The starting design is an antibody Fv that sits on a bacterial Immunity protein 35 domain-containing protein, reaching it with loops from both the heavy and light chains. All structures and effects on binding described here are computer predictions, with none measured.

Target: MEYEVAKQRVHKFINDRFDSDDELIIEDEGIIETDFGWVFPYDSKKFLESGELIYASVGNAPIIFDNRDESIHITGTAHDVDYYINQHQEYYNPQS

Starting design: VH: EVQLVESGGGLIQPGGSLRLSCAASGFTFSKYHMSWVRQAPGKGLEWVSVIYAAGLTNYADSVKGRFTISRDNSKNTLYLQMSSLRAEDTAVYYCAREDMGAFDYWGQGTMVTVSS VL: DIQMTQSPFTLSASVGDRVTITCRASQSIYGFLNWYQQKPGKAPKLLIYAHSRLQSGVPSRFSGSESGTDFTLTISSLQPEDFATYYCQQQTPSGDTFGQGTKVEIK

Co-folded model of the target and the binder:
Amino acid sequence: MEYEVAKQRVHKFINDRFDSDDELIIEDEGIIETDFGWVFPYDSKKFLESGELIYASVGNAPIIFDNRDESIHITGTAHDVDYYINQHQEYYNPQS
Amino acid sequence: EVQLVESGGGLIQPGGSLRLSCAASGFTFSKYHMSWVRQAPGKGLEWVSVIYAAGLTNYADSVKGRFTISRDNSKNTLYLQMSSLRAEDTAVYYCAREDMGAFDYWGQGTMVTVSS
Amino acid sequence: DIQMTQSPFTLSASVGDRVTITCRASQSIYGFLNWYQQKPGKAPKLLIYAHSRLQSGVPSRFSGSESGTDFTLTISSLQPEDFATYYCQQQTPSGDTFGQGTKVEIK
Repeated sequence: MEYEVAKQRVHKFINDRFDSDDELIIEDEGIIETDFGWVFPYDSKKFLESGELIYASVGNAPIIFDNRDESIHITGTAHDVDYYINQHQEYYNPQS
Repeated sequence: EVQLVESGGGLIQPGGSLRLSCAASGFTFSKYHMSWVRQAPGKGLEWVSVIYAAGLTNYADSVKGRFTISRDNSKNTLYLQMSSLRAEDTAVYYCAREDMGAFDYWGQGTMVTVSS
Repeated sequence: DIQMTQSPFTLSASVGDRVTITCRASQSIYGFLNWYQQKPGKAPKLLIYAHSRLQSGVPSRFSGSESGTDFTLTISSLQPEDFATYYCQQQTPSGDTFGQGTKVEIK
């Protein structure tokens, strides 16, 4: 799947899944490419456009998109992002 | 040691309101997603609501518009404000900690009974 | 949305038996599938997360596996303390979903 299509699917997922008054958008500057796909950080449109320091707190758990099976996974915030990437890579093994 | 302790359950009439609390200890509360899961007497588990570490929420369709999940990270406390209660809301309500989609620690539950 | 169907609903077995519980998704799941044990009057307890990973302190007789939309919890040699109800759980696009539960009774 092309990156832009995967990104659009994650954008739809976060806006469908989460009960938010404001549109959620992917933070382009924080996207991580991995061997299996991408990791997409996101936040509300209003906060991203305003530049408010509200982003200095604990951020939203980023979304893993696995390009091998087109799956979407919510991570956590109890550890850094590398922990969740490594856990996904070790434990999530889609069969083709 | 991770501990979650629910409180605030009780007997309430239909249409009433009730607030549940869950006191957390033994971990950095502000870094974890937290959920409410309920179990009607003799029935299976039903997910009710989640609040993510950053404050986003989601609700089961059966409670959306009637229940509000919230957290106070300064008090290490999760809340569930329930309103417009119905007989089918009768259940034990569990507080559960979440990471990577798994509920790894649970409280003992608090019983909510909605009856005339 | 995704439905999770557990089978069997009730299972009777002897100590030492190999027990298999199946959780079937109505379509491909998103994210990880997890398994919980609940004993009467107690809160559920995480057994297996991420399809097959044992939670800390869970005996090695428990295992989980995946084949397509079928997910299996296996107890290789049933013990008296394994009398409980078992639930699968996973994320769906709209939230979290539990299977209906499988009650394991010791003969």

Numbering is sequential along each chain. Binder residues are marked heavy or light, and unmarked ones belong to the target.

Heavy Tyr52 and Leu56 both rest on the target's Phe18, in a hydrophobic patch that includes Tyr42 and Ile74. The first heavy loop follows Thr75 to Ala78, hydrogen bonding to the backbone, while the third meets Tyr84. The light chain touches Tyr91 and Tyr92 and gathers polar groups around Arg17.

The first variant has histidine in place of heavy Ala53, tyrosine in place of heavy Leu56 and arginine in place of light Gly95, and is predicted to impair binding greatly. No reliable pose emerges. Crowding near Thr77 and Phe18, or repulsion from Arg17, could be responsible.

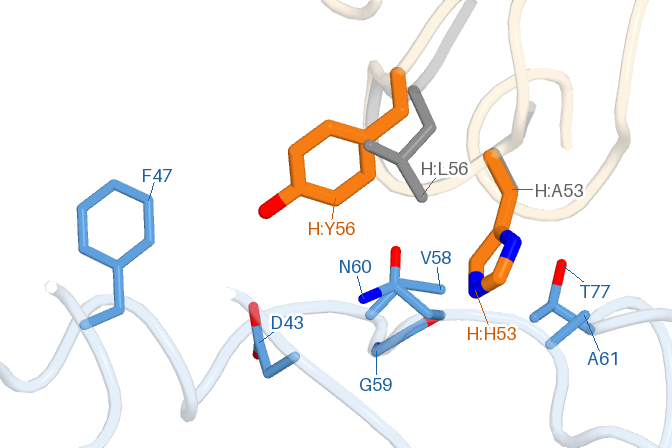
Heavy Tyr56 and His53 laid onto the earlier pose near the target's Asn60 and Thr77, with old side chains gray, new ones orange and target residues blue. In every panel, a dashed line is a polar contact in that particular model; some don't hold up in repeat predictions, and the text doesn't count them.

Isoleucine in place of heavy Tyr52 leaves predicted binding about the same. It keeps the Phe18 contact and reaches Asn60, but gives up Ile74 and a hydrogen bond to Arg17. A ring is apparently not essential here. The starting design stays.

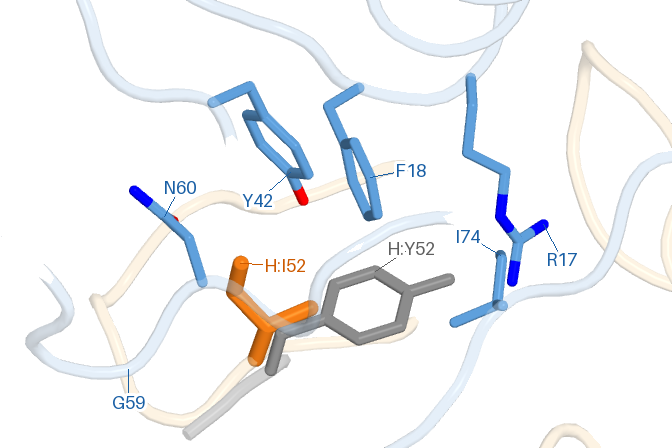
Isoleucine in place of heavy Tyr52, with the target's Arg17, Phe18, Asn60 and Ile74.

Lysine in place of light Arg53 is predicted to improve binding. Both residues lie against Tyr91 and hydrogen bond to it, and elsewhere light Asp96 loses its salt bridge to Arg17, so the contacts do not explain the gain. This becomes the best design so far.

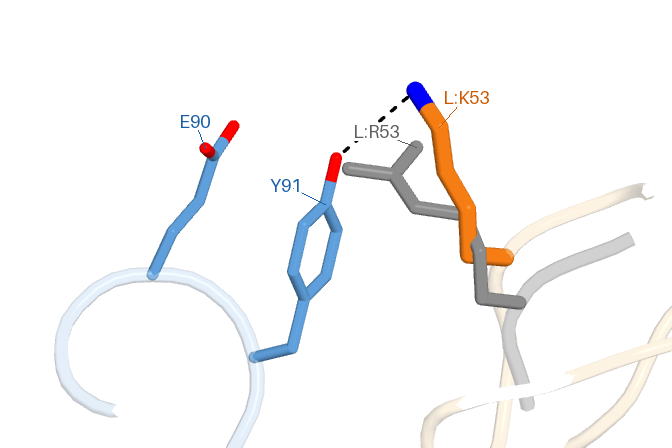
Lysine in place of light Arg53, beside the target's Glu90 and Tyr91.

Together, serine in place of heavy Thr57, leucine in place of light Phe32 and glutamate in place of light Gln91 are predicted to impair binding severely. The serine keeps the backbone bond to Asp19, and the glutamate gains a salt bridge with Arg17. However, the leucine trades Tyr91 and Tyr92 for His73, and light Lys53 loses its bond to Tyr91. Lost aromatic packing may outweigh the new charge pair.

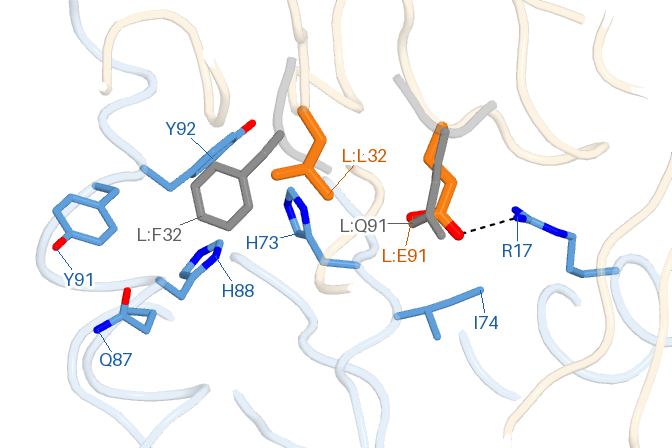
Light Leu32 and Glu91, with the target's Arg17, His73, Tyr91 and Tyr92.

On its own, tyrosine in place of heavy Leu56 is predicted to impair binding. Leucine nestles against Phe18, Leu24 and Tyr42. Tyrosine adds Ser20 and a hydrogen bond to Ser57 but loses Tyr42, which suggests that fitting this patch matters more than an extra polar contact.

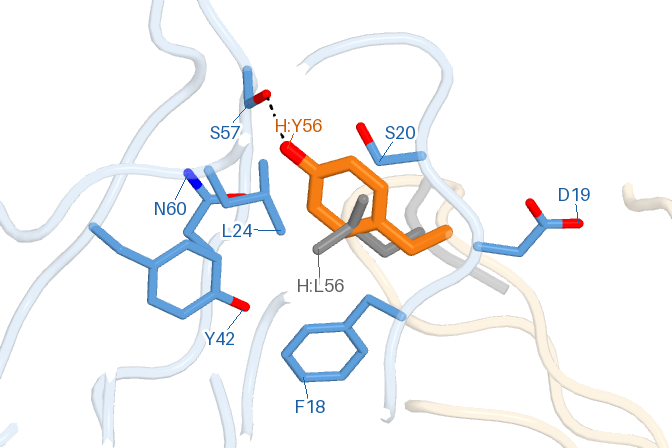
Tyrosine in place of heavy Leu56, among the target's Phe18, Leu24, Tyr42 and Ser57.

With tyrosine in place of heavy Ala102, predicted binding is essentially unchanged. Neither residue makes a lasting contact with the target, and the alanine stays.

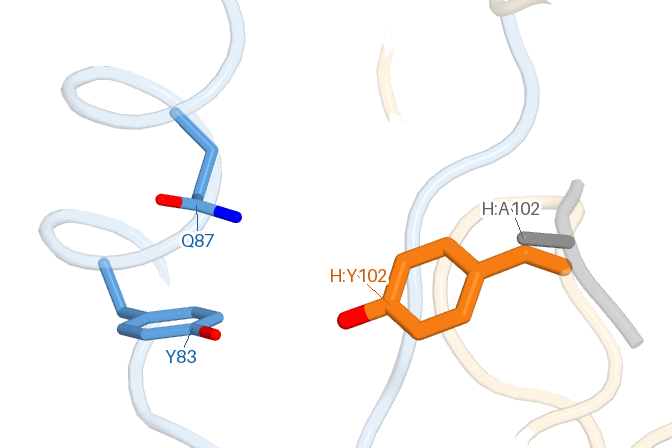
Tyrosine in place of heavy Ala102, with the target's Tyr83 and Gln87.

Arginine in place of heavy Tyr52 is predicted to impair binding sharply. The tyrosine lies against Phe18 and Ile74, whereas the variant cannot be placed with confidence. A positive charge probably suits neither that hydrophobic surface nor the nearby Arg17.

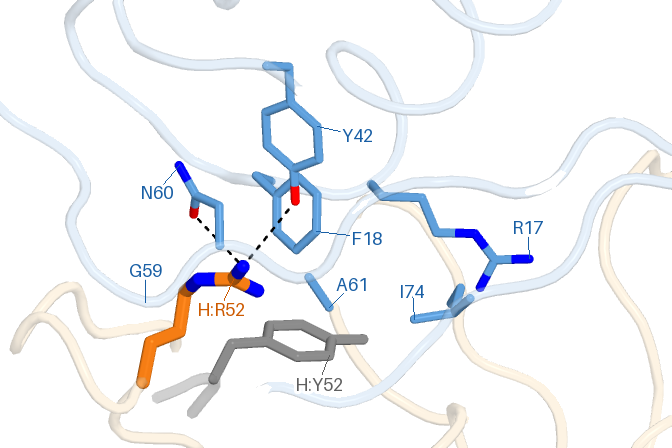
Arginine in place of heavy Tyr52, with the target's Arg17, Phe18 and Ile74.

A variant with glutamate in place of heavy Tyr52, proline in place of heavy Leu56 and tyrosine in place of light Gly31 is predicted to impair binding greatly. It has no dependable pose to interpret. Replacing both side chains that cover Phe18 is a plausible cause, though no mutation is isolated.

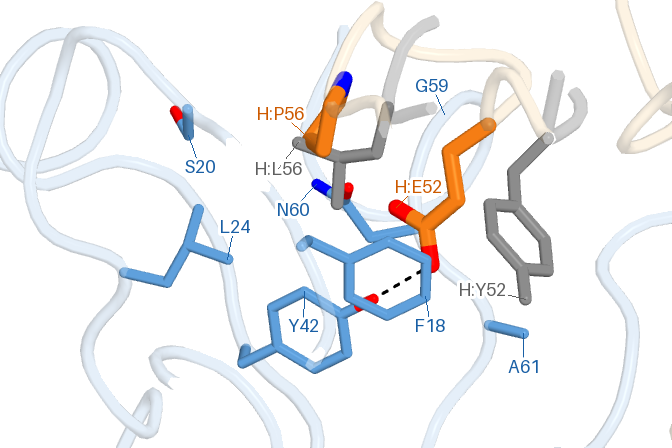
Heavy Glu52 and Pro56, with the target's Phe18, Leu24 and Tyr42.

Phenylalanine in place of heavy Tyr52 is predicted to impair binding. The ring still meets Phe18 and Ile74, while heavy His33 loses its bond to Thr75 and heavy Ala53 leaves Thr77. The isoleucine variant has those same losses without a penalty, so they do not fully explain the cost of removing the hydroxyl.

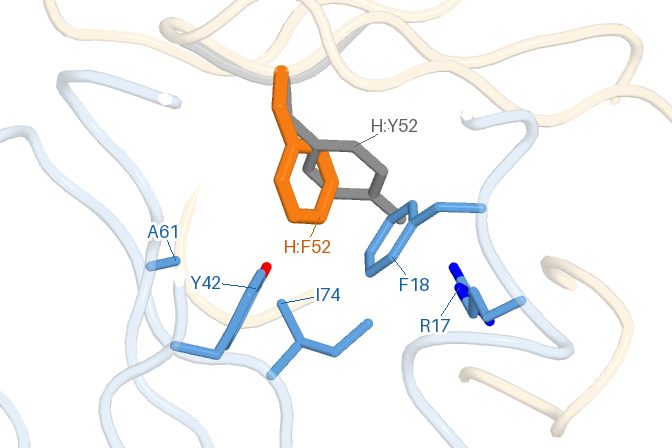
Phenylalanine in place of heavy Tyr52, beside the target's Phe18 and Ile74.

Putting lysine in place of light Gln91 is predicted to impair binding. Glutamine only grazes Arg17 and Ile74, whereas lysine brings a positive charge close to Arg17. Repulsion is the likely cost, even though light Asp96 regains its salt bridge.

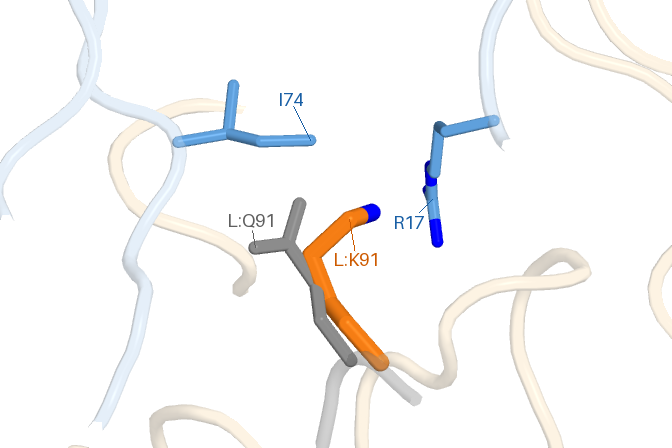
Lysine in place of light Gln91, near the target's Arg17 and Ile74.

Glycine in place of heavy Leu56 is predicted to impair binding severely. Packing against Phe18, Leu24 and Tyr42 dwindles to a faint touch on Phe18 and Asp19. Heavy Lys31 also loses its backbone bond to Ala78, and heavy Ala53 leaves Thr77, so the leucine may help seat the neighboring residues as well.

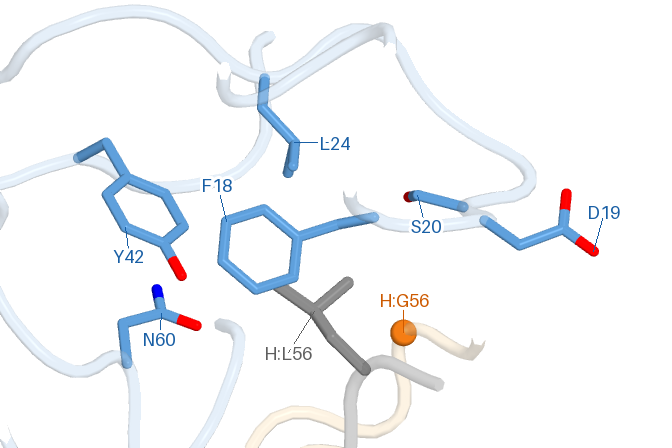
Glycine in place of heavy Leu56, with the target's Phe18, Asp19, Leu24 and Tyr42.

Leucine in place of light Asp96 is predicted to improve binding. In the best design so far the aspartate only brushes Arg17, and leucine does likewise. Elsewhere heavy Met100 gains Thr75, and light Lys53 loses its bond to Tyr91. Removing a poorly paired charge may make this region cheaper to bury. The mutation is carried forward with light Lys53.

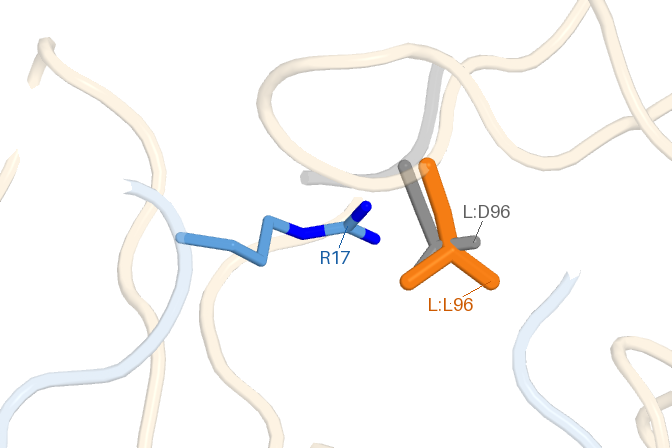
Leucine in place of light Asp96, near the target's Arg17.

Combining serine in place of heavy Leu56, proline in place of heavy Met100 and phenylalanine in place of light Gly31 is predicted to impair binding greatly. The serine loses Leu24 and Tyr42, the proline exchanges Gln87 for Gly76, and the phenylalanine makes only glancing contact. Losses at Thr77 and Ala78 echo the heavy Gly56 variant, which casts suspicion on the small serine without proving it responsible.

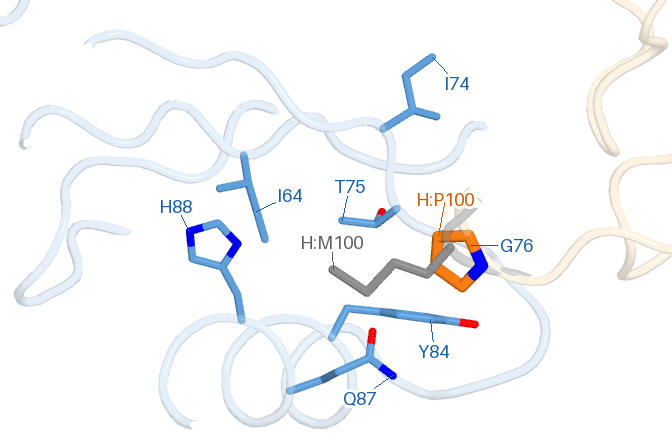
Proline in place of heavy Met100, with the target's Thr75, Gly76, Tyr84 and Gln87.

Glycine in place of heavy Tyr52 is predicted to impair binding. Without the ring, this position loses Ile74 and scarcely reaches Phe18, and the pose shifts. New contacts, including a salt bridge from heavy Glu98 to Arg17, apparently fail to offset the lost packing and the first heavy loop's broken bonds to Thr75 and Ala78.

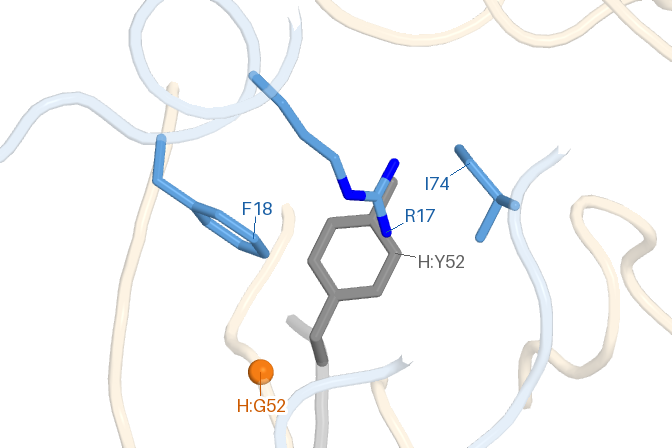
Glycine in place of heavy Tyr52, with the target's Arg17, Phe18 and Ile74.

Tryptophan in place of heavy Asp99, threonine in place of heavy Met100 and tyrosine in place of light Gly95 are jointly predicted to impair binding severely. The original heavy residues hold Tyr84, and the glycine's backbone bonds to Arg17. With no trustworthy pose for the variant, disruption at either site remains possible.

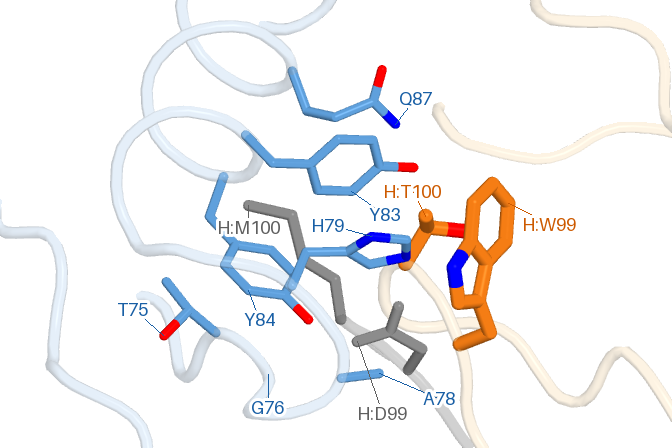
Heavy Trp99 and Thr100 laid onto the earlier pose, near the target's Thr75, His79 and Tyr84.

A variant carrying tyrosine in place of heavy Ala102, tyrosine in place of light Gly31 and proline in place of light Gln91 is predicted to improve binding. Light Tyr31 settles against Ser71 and His73, where glycine hardly reached the target. Heavy Tyr102 skims Tyr83, and the proline makes no lasting contact. Nearby, light Tyr30 gains packing on Tyr92, while light Ala50 and light Lys53 engage Gln87. A broader light chain footprint may explain the gain, but no single mutation can be credited. All three are kept.

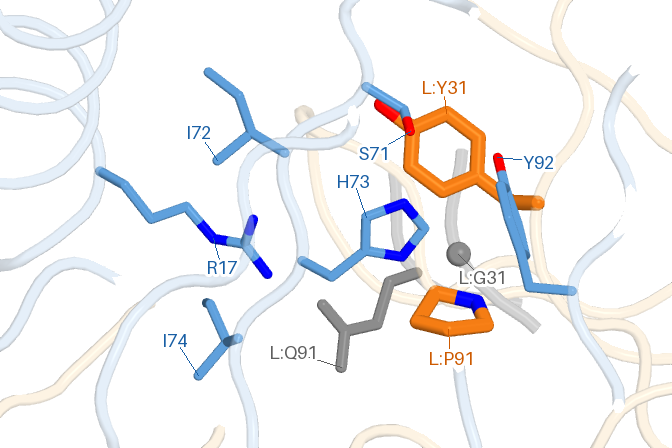
Light Tyr31 and Pro91, with the target's Arg17, Ser71, His73 and Tyr92.

Methionine in place of light His51 is predicted to impair binding. The histidine's faint contact with Tyr91 and Tyr92 disappears, and light Ala50 and light Lys53 lose their hold on Gln87. The histidine may serve mainly to position its loop.

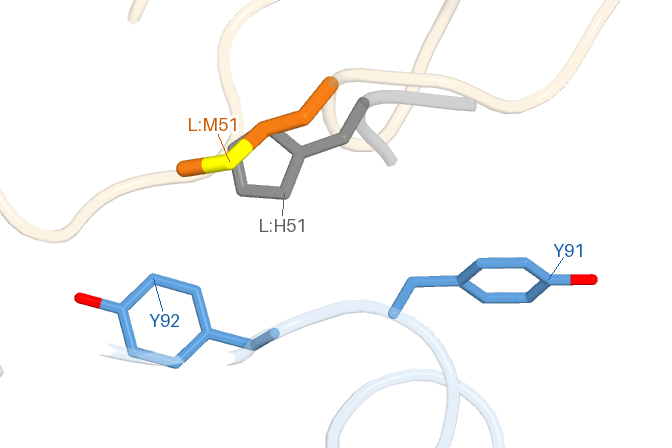
Methionine in place of light His51, with the target's Tyr91 and Tyr92.

Glutamine in place of heavy Asn58 is predicted to impair binding. Both amides lie against Arg17, so the local contacts offer no explanation. Farther away, light Tyr30 loses packing on Tyr92 and light Lys53 loses its bond to Gln87.

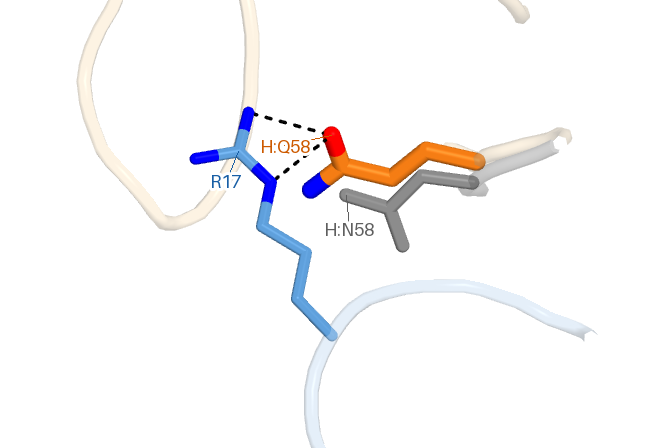
Glutamine in place of heavy Asn58, beside the target's Arg17.

The best design overall combines heavy Tyr102 with light Tyr31, light Lys53, light Pro91 and light Leu96. Together these mutations are predicted to improve binding greatly over the start, and the interface is modelled with confidence.

Final design: VH: EVQLVESGGGLIQPGGSLRLSCAASGFTFSKYHMSWVRQAPGKGLEWVSVIYAAGLTNYADSVKGRFTISRDNSKNTLYLQMSSLRAEDTAVYYCAREDMGYFDYWGQGTMVTVSS VL: DIQMTQSPFTLSASVGDRVTITCRASQSIYYFLNWYQQKPGKAPKLLIYAHSKLQSGVPSRFSGSESGTDFTLTISSLQPEDFATYYCQQPTPSGLTFGQGTKVEIK

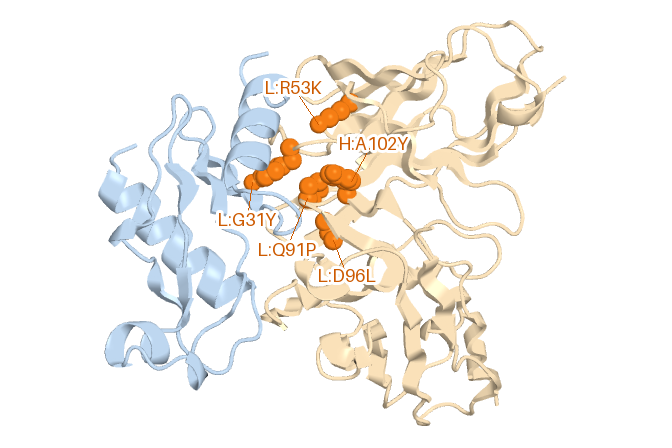
The whole final complex, with the target pale blue, the binder pale orange and side chains that differ from the start as orange spheres.

The predictions favor a binder that covers the Phe18 patch with well-fitted hydrophobic side chains. Leucine is preferred at heavy 56, over both tyrosine and glycine. Heavy 52 takes tyrosine or isoleucine, while phenylalanine, glycine and especially arginine do worse. The favored pose also keeps the first heavy loop bonded along Thr75 to Ala78, and heavy Asp99 and heavy Met100 against Tyr84.

On the light chain, they favor lysine at 53, histidine at 51 and leucine over aspartate at 96. Aromatic residues at light 30 to 32 appear to suit the surface around His73, Tyr91 and Tyr92, though that evidence comes from combined mutations. Arg17 can be held by backbone hydrogen bonds from the third light loop, without a salt bridge. The changes to avoid are placing positive charge beside Arg17 and giving up hydrophobic packing for an extra polar contact.